An aspartate on a loop of carbon monoxide dehydrogenase, the target, places a negative charge in a site that also offers aromatic rings and exposed backbone. The binder is a nanobody, numbered sequentially along its chain rather than by an antibody scheme.

Target sequence: MYNFRYHKAETIENATSLIAQSDDPKILAGGHTLIPTLKQRLSQPSDIIDISSIDELKAITLGNGYITIGALCTHSQISNSPDIKKNLPGLSELANQIGDPQVRHKGTIGGSIANADPAADYPAAVLALEGEIMTSIKNHLAANFFVDMFETALVSDEIITGIRLKIPNSSTYKKFRNPASGYAMVGVFMARYDNDVKIAVTGASSSAYRMEDLEGLLNINFNNDIMADINIDTTNFNDDIHASAKYRGIILRVLLEEAILELR

Starting binder: QLQLVESGGGLVQAGGSLRLSCTASGSVFKEGWFRQGPGKEREFVAYIYVPDGTIYYADSVKGRFTISRDNAKNTLYLQMNSLKSEDTAVYYCAAAESVGEDSYVWGKGTRVTVSS

Backbone model:
């Protein structure tokens, strides 16, 4: 038996305090971790902090032009949420395309974002929806959060508690999946706000990114006509036996055009 | 519970080669190698999505390291060529059982020492 203290946190504030007071904390979240892969603790902990019963971590809350999604919300919960379907239809569609039904009942948005898998779907949504990653330590702007493959702005013992997303006028997620794994070979999240267009790409490169130049052009003229003049830079795109960097650029263009047609 | 056992670490001269193995006791969806050098943080090395064979490498090892998998033996390999002193580290195998799984299982690690 390990020599450790066990704590059952009833609130996010309680969990945050316990983490800060512990020398060597380990987080239990019903078989999931909200800590990045590179920061997962491999040693015997001083304290075990069980957050699996904190209702706020499993809530989807609408207010003030935002939706806040608790870090332990499953893909199934997000996909099926009436508030997400109405206000963030692109996110509902994105979550429904993750894995199979059993995977969607088990996997969480917080776990996916903390892991930062290069082909993960949610990073595109969080970037395009002007997201904030809420943690036990602070809020991170999505634009500053995804650094590289399996690397985020999270530090040791920092856990994701929620994701706050700005509600757009319309949104969509277009994905070209690898058939065997179901991961995005290329994924595009597009959102339209009153005076902004936001576009993020996942799966094509080492991490998700925003297409700020194209956003500016589409904000002036939201039409596929401008796509003829767009050069998609594939220098840093993945190149493997399944798809060349050039081929991924062609896929990205098609997905962008489909998204523009849908949101016009 | 999924368990991972690494092997193949050892002492090798710069410019030499070494092959690491990681045998899994159960189903693996995605699997890879990570390493932690002396006084450094753990870092990504190479990764494979088992169903489709998609592979990622850290820039520091591209062209020198090759990840591969024998699915029949449930064993992941890392072939390390043209080894440098900066490759000295404990090498860890890590795996997840499904695409939605964000909780990784880790091996105990195997030490690689590259001498000049």
């Amino acid at each position: 038996m390990y020599n450790f203290r066990y704590h059952k946190a009833e609130t996010i504030e309680n969990a945050t305090s316990l983490i800060a007071q512990s020398d060597d904390p380990k987080i239990l979240a019903g078989g999931h971790t909200l800590i990045p892969t590179l920061k997962q603790r491999l040693s015997q902990p001083s304290d075990i902090i069980d957050i699996s019963s904190i209702d706020e971590l499993k809530a989807i809350t609408l207010g003030n032009g935002y939706i806040t999604i608790g870090a332990l919300c499953t893909h199934s919960q997000i996909s099926n949420s009436p508030d997400i379907k109405k206000n963030l239809p692109g996110l509902s569609e994105l979550a429904n395309q993750i894995g199979d039904p059993q995977v969607r009942h088990k996997g969480t948005i917080g776990g996916s974002i903390a892991n930062a898998d290069p082909a993960a779907d949610y990073p595109a949504a969080v970037l395009a929806l002007e997201g904030e990653i809420m943690t036990s330590i602070k809020n991170h702007l999505a634009a500053n959060f995804f650094v590289d493959m399996f690397e985020t702005a999270l530090v040791s013992d920092e856990i994701i508690t929620g994701i706050r997303l700005k509600i757009p006028n319309s949104s969509t997620y277009k994905k070209f999946r690898n058939p065997a794994s179901g991961y995005a070979m290329v994924g595009v999240f597009m959102a339209r706000y009153d005076n902004d267009v936001k576009i993020a790409v996942t799966g094509a490169s080492s991490s998700a990114y925003r297409m700020e130049d194209l956003e500016g052009l589409l904000n002036i003229n939201f039409n596929n006509d401008i796509m003829a003049d767009i050069n998609i830079d594939t220098t840093n795109f993945n190149d493997d036996i399944h798809a060349s960097a050039k081929y991924r650029g062609i896929i990205l263009r098609v997905l962008l055009e489909e998204a523009i047609l849908e949101l016009r | 519970q999924l368990q991972l056992v690494e092997s193949g670490g050892g002492l090798v001269q710069a410019g030499g080669s070494l092959r690491l193995s990681c045998t899994a006791s159960g189903s693996v969806f995605k699997e890879g190698w990570f390493r932690q050098g002396p006084g450094k943080e753990r870092e990504f090395v190479a990764y494979i999505y088992v169903p489709d064979g998609t592979i990622y490498y850290a820039d520091s090892v591209k062209g020198r390291f090759t990840i591969s998998r024998d699915n029949a033996k449930n064993t992941l390999y890392l072939q390390m060529n043209s080894l440098k002193s900066e490759d000295t580290a404990v090498y860890y195998c890590a795996a997840a059982e499904s695409v939605g799984e964000d909780s990784y299982v880790w091996g105990k690690g195997t030490r690689v020492t590259v001498s000049s």

Every structure and binding verdict here is computed, not measured. Each swap changes a binder residue in the working design, the best so far, which begins as the starting binder.

## Design 1: position 52

Does Asp52Gln weaken or strengthen association with the target?

Prediction: Neither, appreciably. Glutamine keeps the backbone hydrogen bond to target His242 but loses those to Asn178 and Ser181. New bonds elsewhere, including binder Thr54 to target Asp240, may compensate. Asp52 stays.

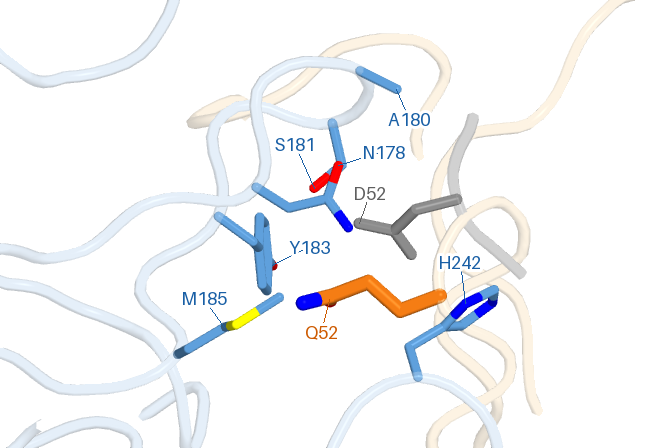
Asp52Gln near target Asn178, Ser181 and His242, with the old side chain gray, the new orange and target residues blue. Dashes in these pictures mark polar contacts in a single prediction; the text follows the consensus of the predictions, so the two can differ.

## Design 2: positions 30 and 104

Would Lys30Glu/Tyr104His be worth keeping?

Prediction: No, binding declines sharply. Lys30 had a salt bridge to target Asp117, and Tyr104 lay against target Thr37 and Asn115. Glutamate might repel Asp117, but the variant cannot be placed reliably, and neither swap is tested alone.

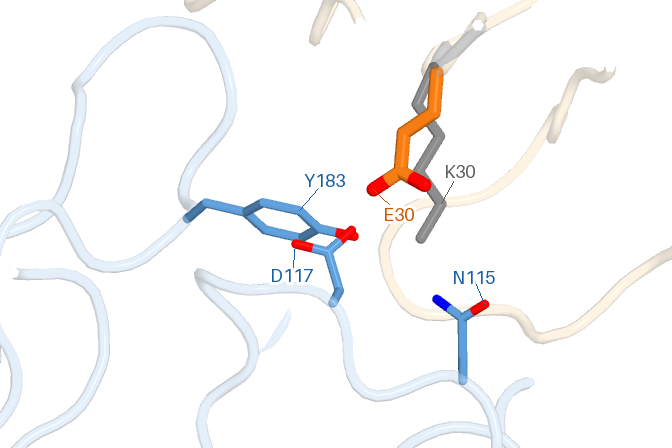
Lys30Glu, overlaid on the working design's pose, near target Asp117 and Tyr183.

## Design 3: positions 51 and 102

Is Pro51Leu/Asp102Glu a gain-of-affinity pair?

Prediction: No, it reduces affinity. Leucine shifts contact from target Ala180 to Ser181. The longer glutamate hydrogen-bonds to target Asn115 but brings its negative charge near Asp117. Either swap could be responsible.

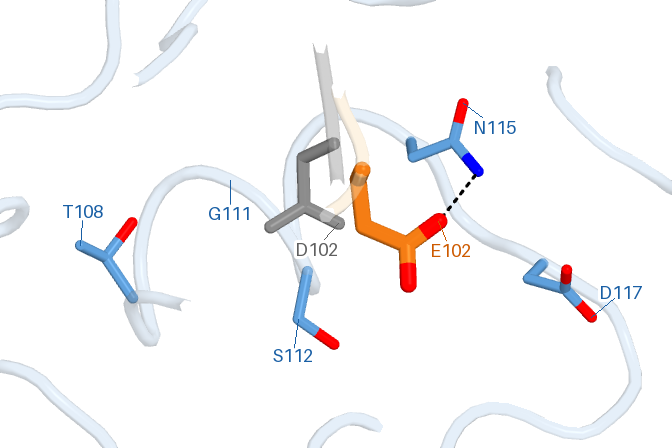
Asp102Glu near target Asn115 and Asp117.

## Design 4: position 47

Does Tyr47Arg weaken or strengthen association?

Prediction: Weakens it greatly. Tyr47 rested against target Phe150, and charged arginine is probably a poor replacement in that aromatic pairing. Its own contacts are uncertain, since the model yields no dependable arrangement.

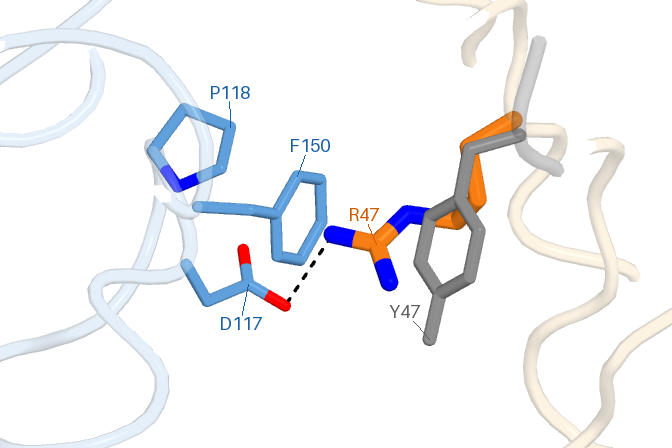
Tyr47Arg near target Pro118 and Phe150.

## Design 5: position 104

If adopted, would Tyr104Asp help binding?

Prediction: No, binding declines. Aspartate hydrogen-bonds to target Thr37 but gives up tyrosine's packing against Thr37 and Asn115, and its bond to Asn115. A short, charged side chain seems unable to cover this surface.

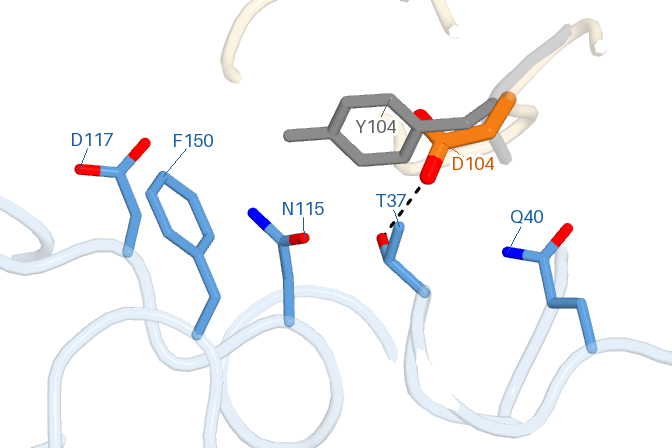
Tyr104Asp near target Thr37 and Asn115.

## Design 6: positions 56 and 104

Does Tyr56Thr/Tyr104Leu bring a gain in affinity?

Prediction: No, affinity falls. Threonine retains target Met149 but loses Pro118, while leucine retains target Thr37 but loses Asn115. The cost may come from removing either broad ring.

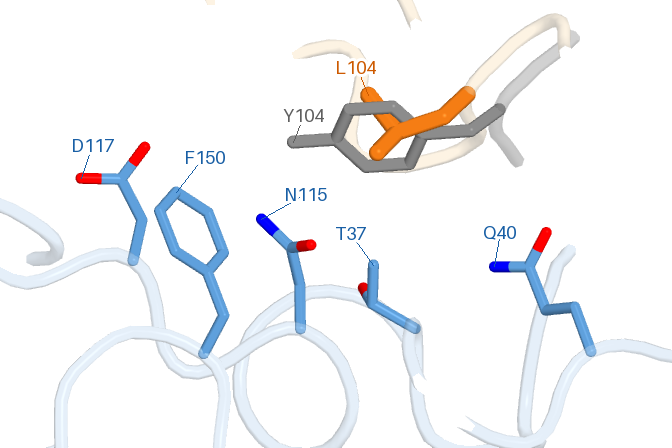
Tyr104Leu near target Thr37 and Asn115.

## Design 7: positions 56 and 103

Does Tyr56Phe/Ser103Ala weaken or strengthen association?

Prediction: Neither, to any clear degree. Phenylalanine preserves the packing against target Pro118 and Met149, suggesting the hydroxyl is dispensable. Alanine, like serine, only grazes target Gly31 and Thr33. The starting binder remains the working design.

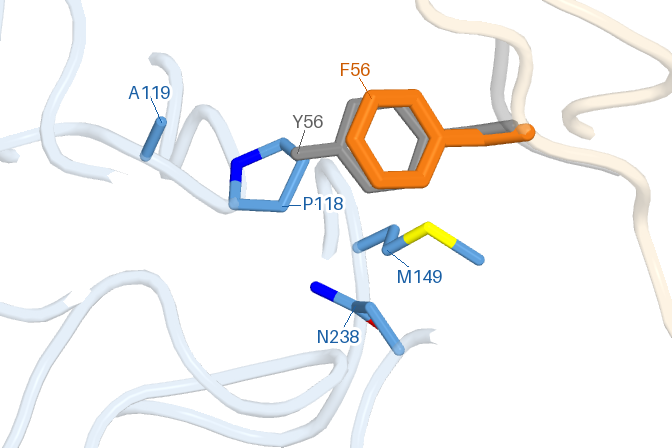
Tyr56Phe near target Pro118 and Met149.

## Design 8: positions 101 and 103

Would Glu101Asp/Ser103Thr be worth keeping?

Prediction: Yes, binding improves. The shorter aspartate keeps the salt bridge to target Lys106 and now also packs against it. Threonine hydrogen-bonds to the backbone of target Gly31, and the binder's backbone gains bonds to target His75 and Asn115. The loop may sit more snugly, though the credit cannot be divided. Both swaps enter the working design.

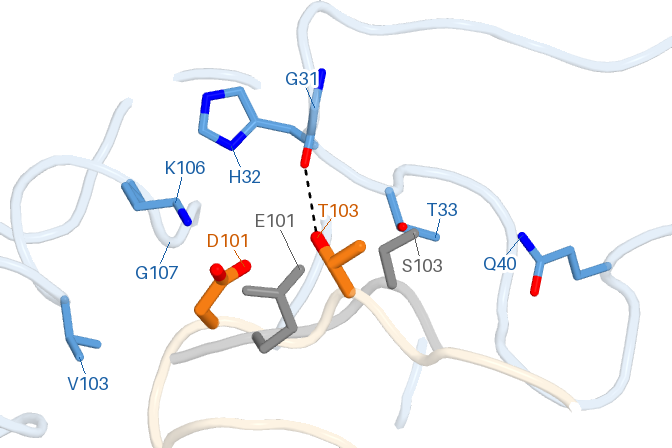
Glu101Asp/Ser103Thr near target Gly31 and Lys106.

## Design 9: position 29

Is Phe29Thr a gain-of-affinity swap?

Prediction: No, affinity is about unchanged. Phenylalanine lay against target Ser181 and Tyr183, whereas threonine merely brushes Tyr183. Binder Asp101 also loses its salt bridge, but new packing between binder Phe34 and target Phe150 may offset these losses. Phe29 stays.

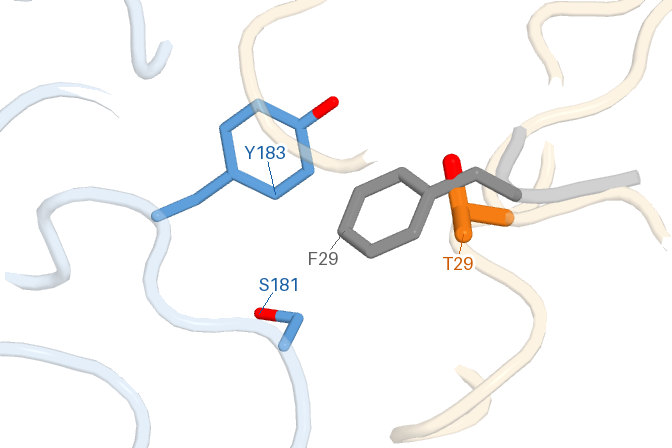
Phe29Thr near target Ser181 and Tyr183.

## Design 10: position 51

Does Pro51Ser weaken or strengthen association?

Prediction: Weakens it. Proline sat against target Ala180, which serine scarcely reaches. Proline's nonpolar ring, or its restraint on the backbone, probably helps here.

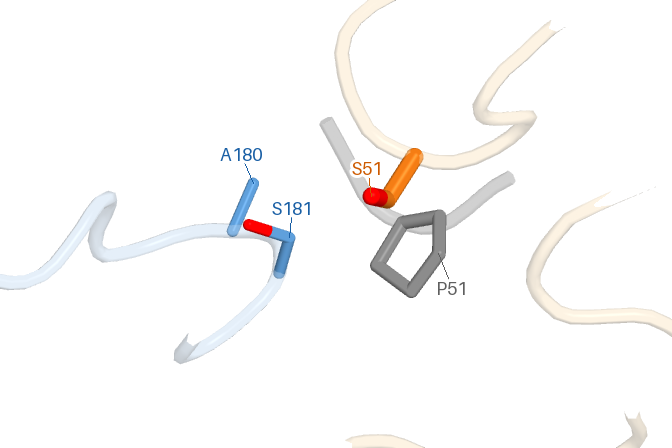
Pro51Ser near target Ala180 and Ser181.

## Design 11: positions 98 and 101

Would Ser98Phe/Asp101Tyr be worth adopting?

Prediction: No, binding declines. Phenylalanine, like serine, makes little contact with target Val103. Tyrosine still lies against target Lys106 and bonds to the backbone of Gly31, but forfeits the salt bridge. The lost charge may matter, although Design 9 tolerates losing that bridge, and either ring's bulk could contribute.

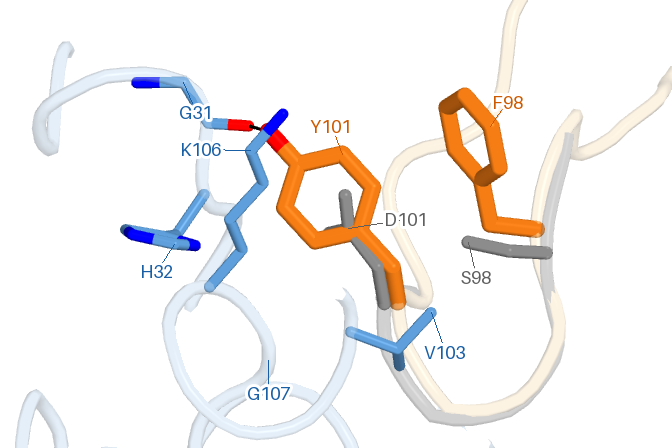
Ser98Phe/Asp101Tyr near target Gly31, Val103 and Lys106.

## Design 12: position 102

Does Asp102Gln raise affinity?

Prediction: No, it lowers it. Glutamine keeps contact with target Gly111 and adds hydrogen bonds to Thr108, but no longer packs against Asn115. Binder Gly100 loses its backbone bond to target His75, suggesting that the longer side chain unsettles the loop.

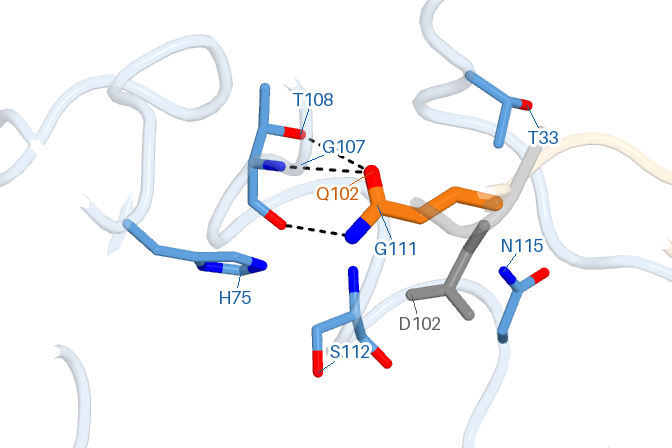
Asp102Gln near target His75, Thr108 and Asn115.

## Design 13: position 99

Does Val99Asn weaken or strengthen association?

Prediction: Strengthens it. Asparagine preserves valine's packing against target Tyr183 and adds hydrogen bonds to that residue and the backbone of Ser181. Its amide appears to satisfy polar groups that valine cannot. Asn99 joins the working design.

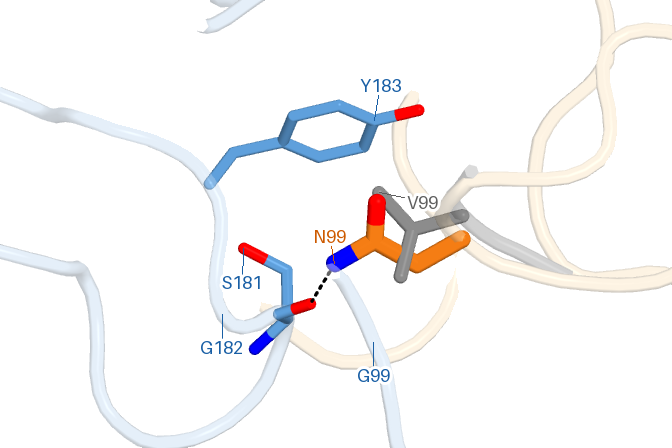
Val99Asn near target Ser181 and Tyr183.

## Design 14: position 49

Would Tyr49Arg be worth keeping?

Prediction: Yes, binding improves. Arginine replaces tyrosine's hydrogen bond to target Asp117 with a salt bridge, keeps contact with Tyr183 and trades Ala119 for Ser181. Binder Lys30 loses its own bridge to Asp117, while binder Tyr47 gains a hydrogen bond there. This arrangement likely suits the carboxylate better, and Arg49 is carried forward.

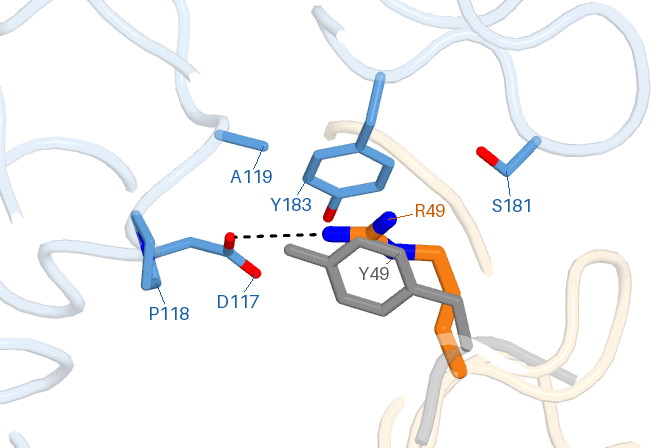
Tyr49Arg near target Asp117, Ser181 and Tyr183.

## Design 15: positions 49 and 103

Is Arg49Leu/Thr103Asp a gain-of-affinity pair?

Prediction: No, affinity drops steeply. Leucine still meets target Tyr183 but loses Ser181 and the salt bridge to Asp117. Binder position 103 hardly touches the target before or after. The missing bridge is a plausible cause, though the added negative charge may contribute.

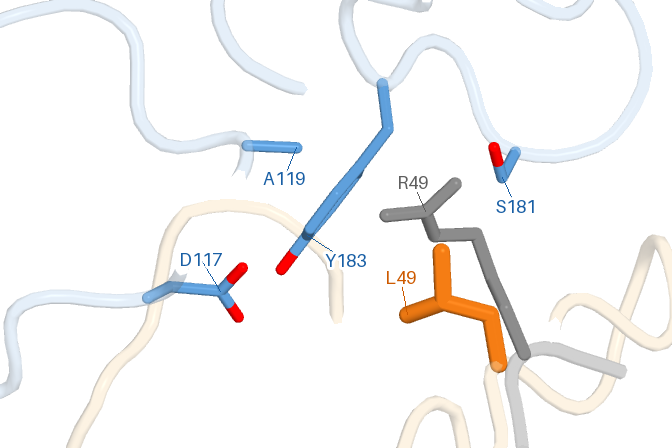
Arg49Leu near target Asp117 and Tyr183.

## Design 16: position 102

With Asn99 and Arg49 in the binder, does Asp102Gln weaken or strengthen association?

Prediction: Weakens it. Glutamine retains packing against target Gly111, Ser112 and Asn115 but loses aspartate's hydrogen bond to Asn115. The bond from binder Gly100 to target His75 disappears again, consistent with an overlong side chain.

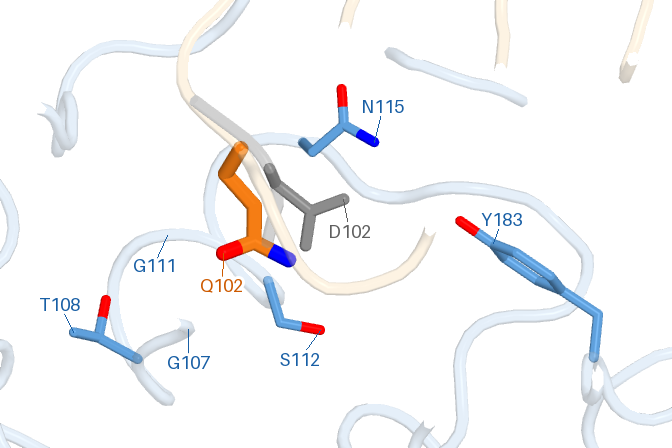
Asp102Gln near target Gly111, Ser112 and Asn115.

## Design 17: positions 99 and 104

If adopted, would Asn99Lys/Tyr104Phe help binding?

Prediction: No, binding declines. Lysine keeps contact with target Gly99 but loses Tyr183 and the bond to the Ser181 backbone. Phenylalanine leans on target Thr37 instead of Asn115. Either change could explain the decline, and neither is kept.

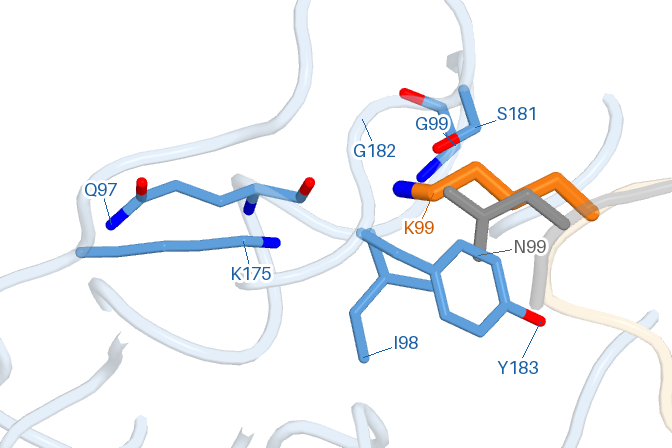
Asn99Lys near target Gly99, Ser181 and Tyr183.

## What this target wants

Design 14 ranks best overall, carrying Tyr49Arg/Val99Asn/Glu101Asp/Ser103Thr. Its interface is modelled with confidence, and its predicted binding is far better than the starting binder's.

Final sequence: QLQLVESGGGLVQAGGSLRLSCTASGSVFKEGWFRQGPGKEREFVAYIRVPDGTIYYADSVKGRFTISRDNAKNTLYLQMNSLKSEDTAVYYCAAAESNGDDTYVWGKGTRVTVSS

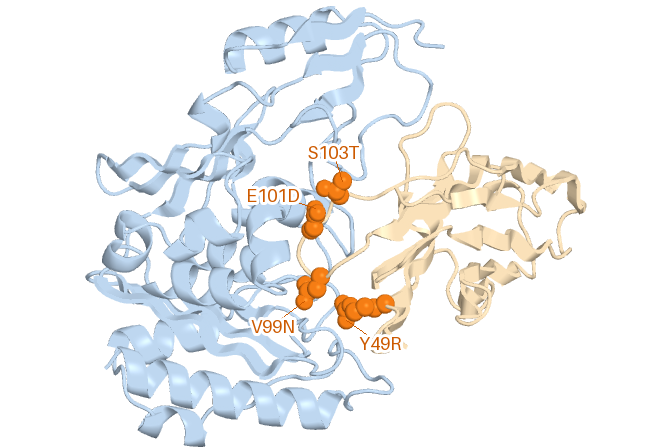
The final complex, target pale blue and binder pale orange, with side chains that differ from the start as orange spheres.

The predictions favor a positive partner for target Asp117, best supplied here by binder Arg49, and a small amide at binder position 99 facing target Ser181 and Tyr183. Along the same binder loop, they favor Asp101 and Thr103, tested as a pair, and a short Asp102 against the target helix bearing Asn115.

They also favor keeping the binder's rings: Tyr47 against target Phe150, Tyr104 against target Asn115, Pro51 against target Ala180, and tyrosine or phenylalanine at 56 against target Pro118 and Met149. Binder positions 29 and 52 tolerate the one swap tried at each.

They argue against lengthening binder residue 102, stripping away those rings, or putting negative charge near target Asp117. Extra hydrogen bonds are expected to help most when the existing packing survives.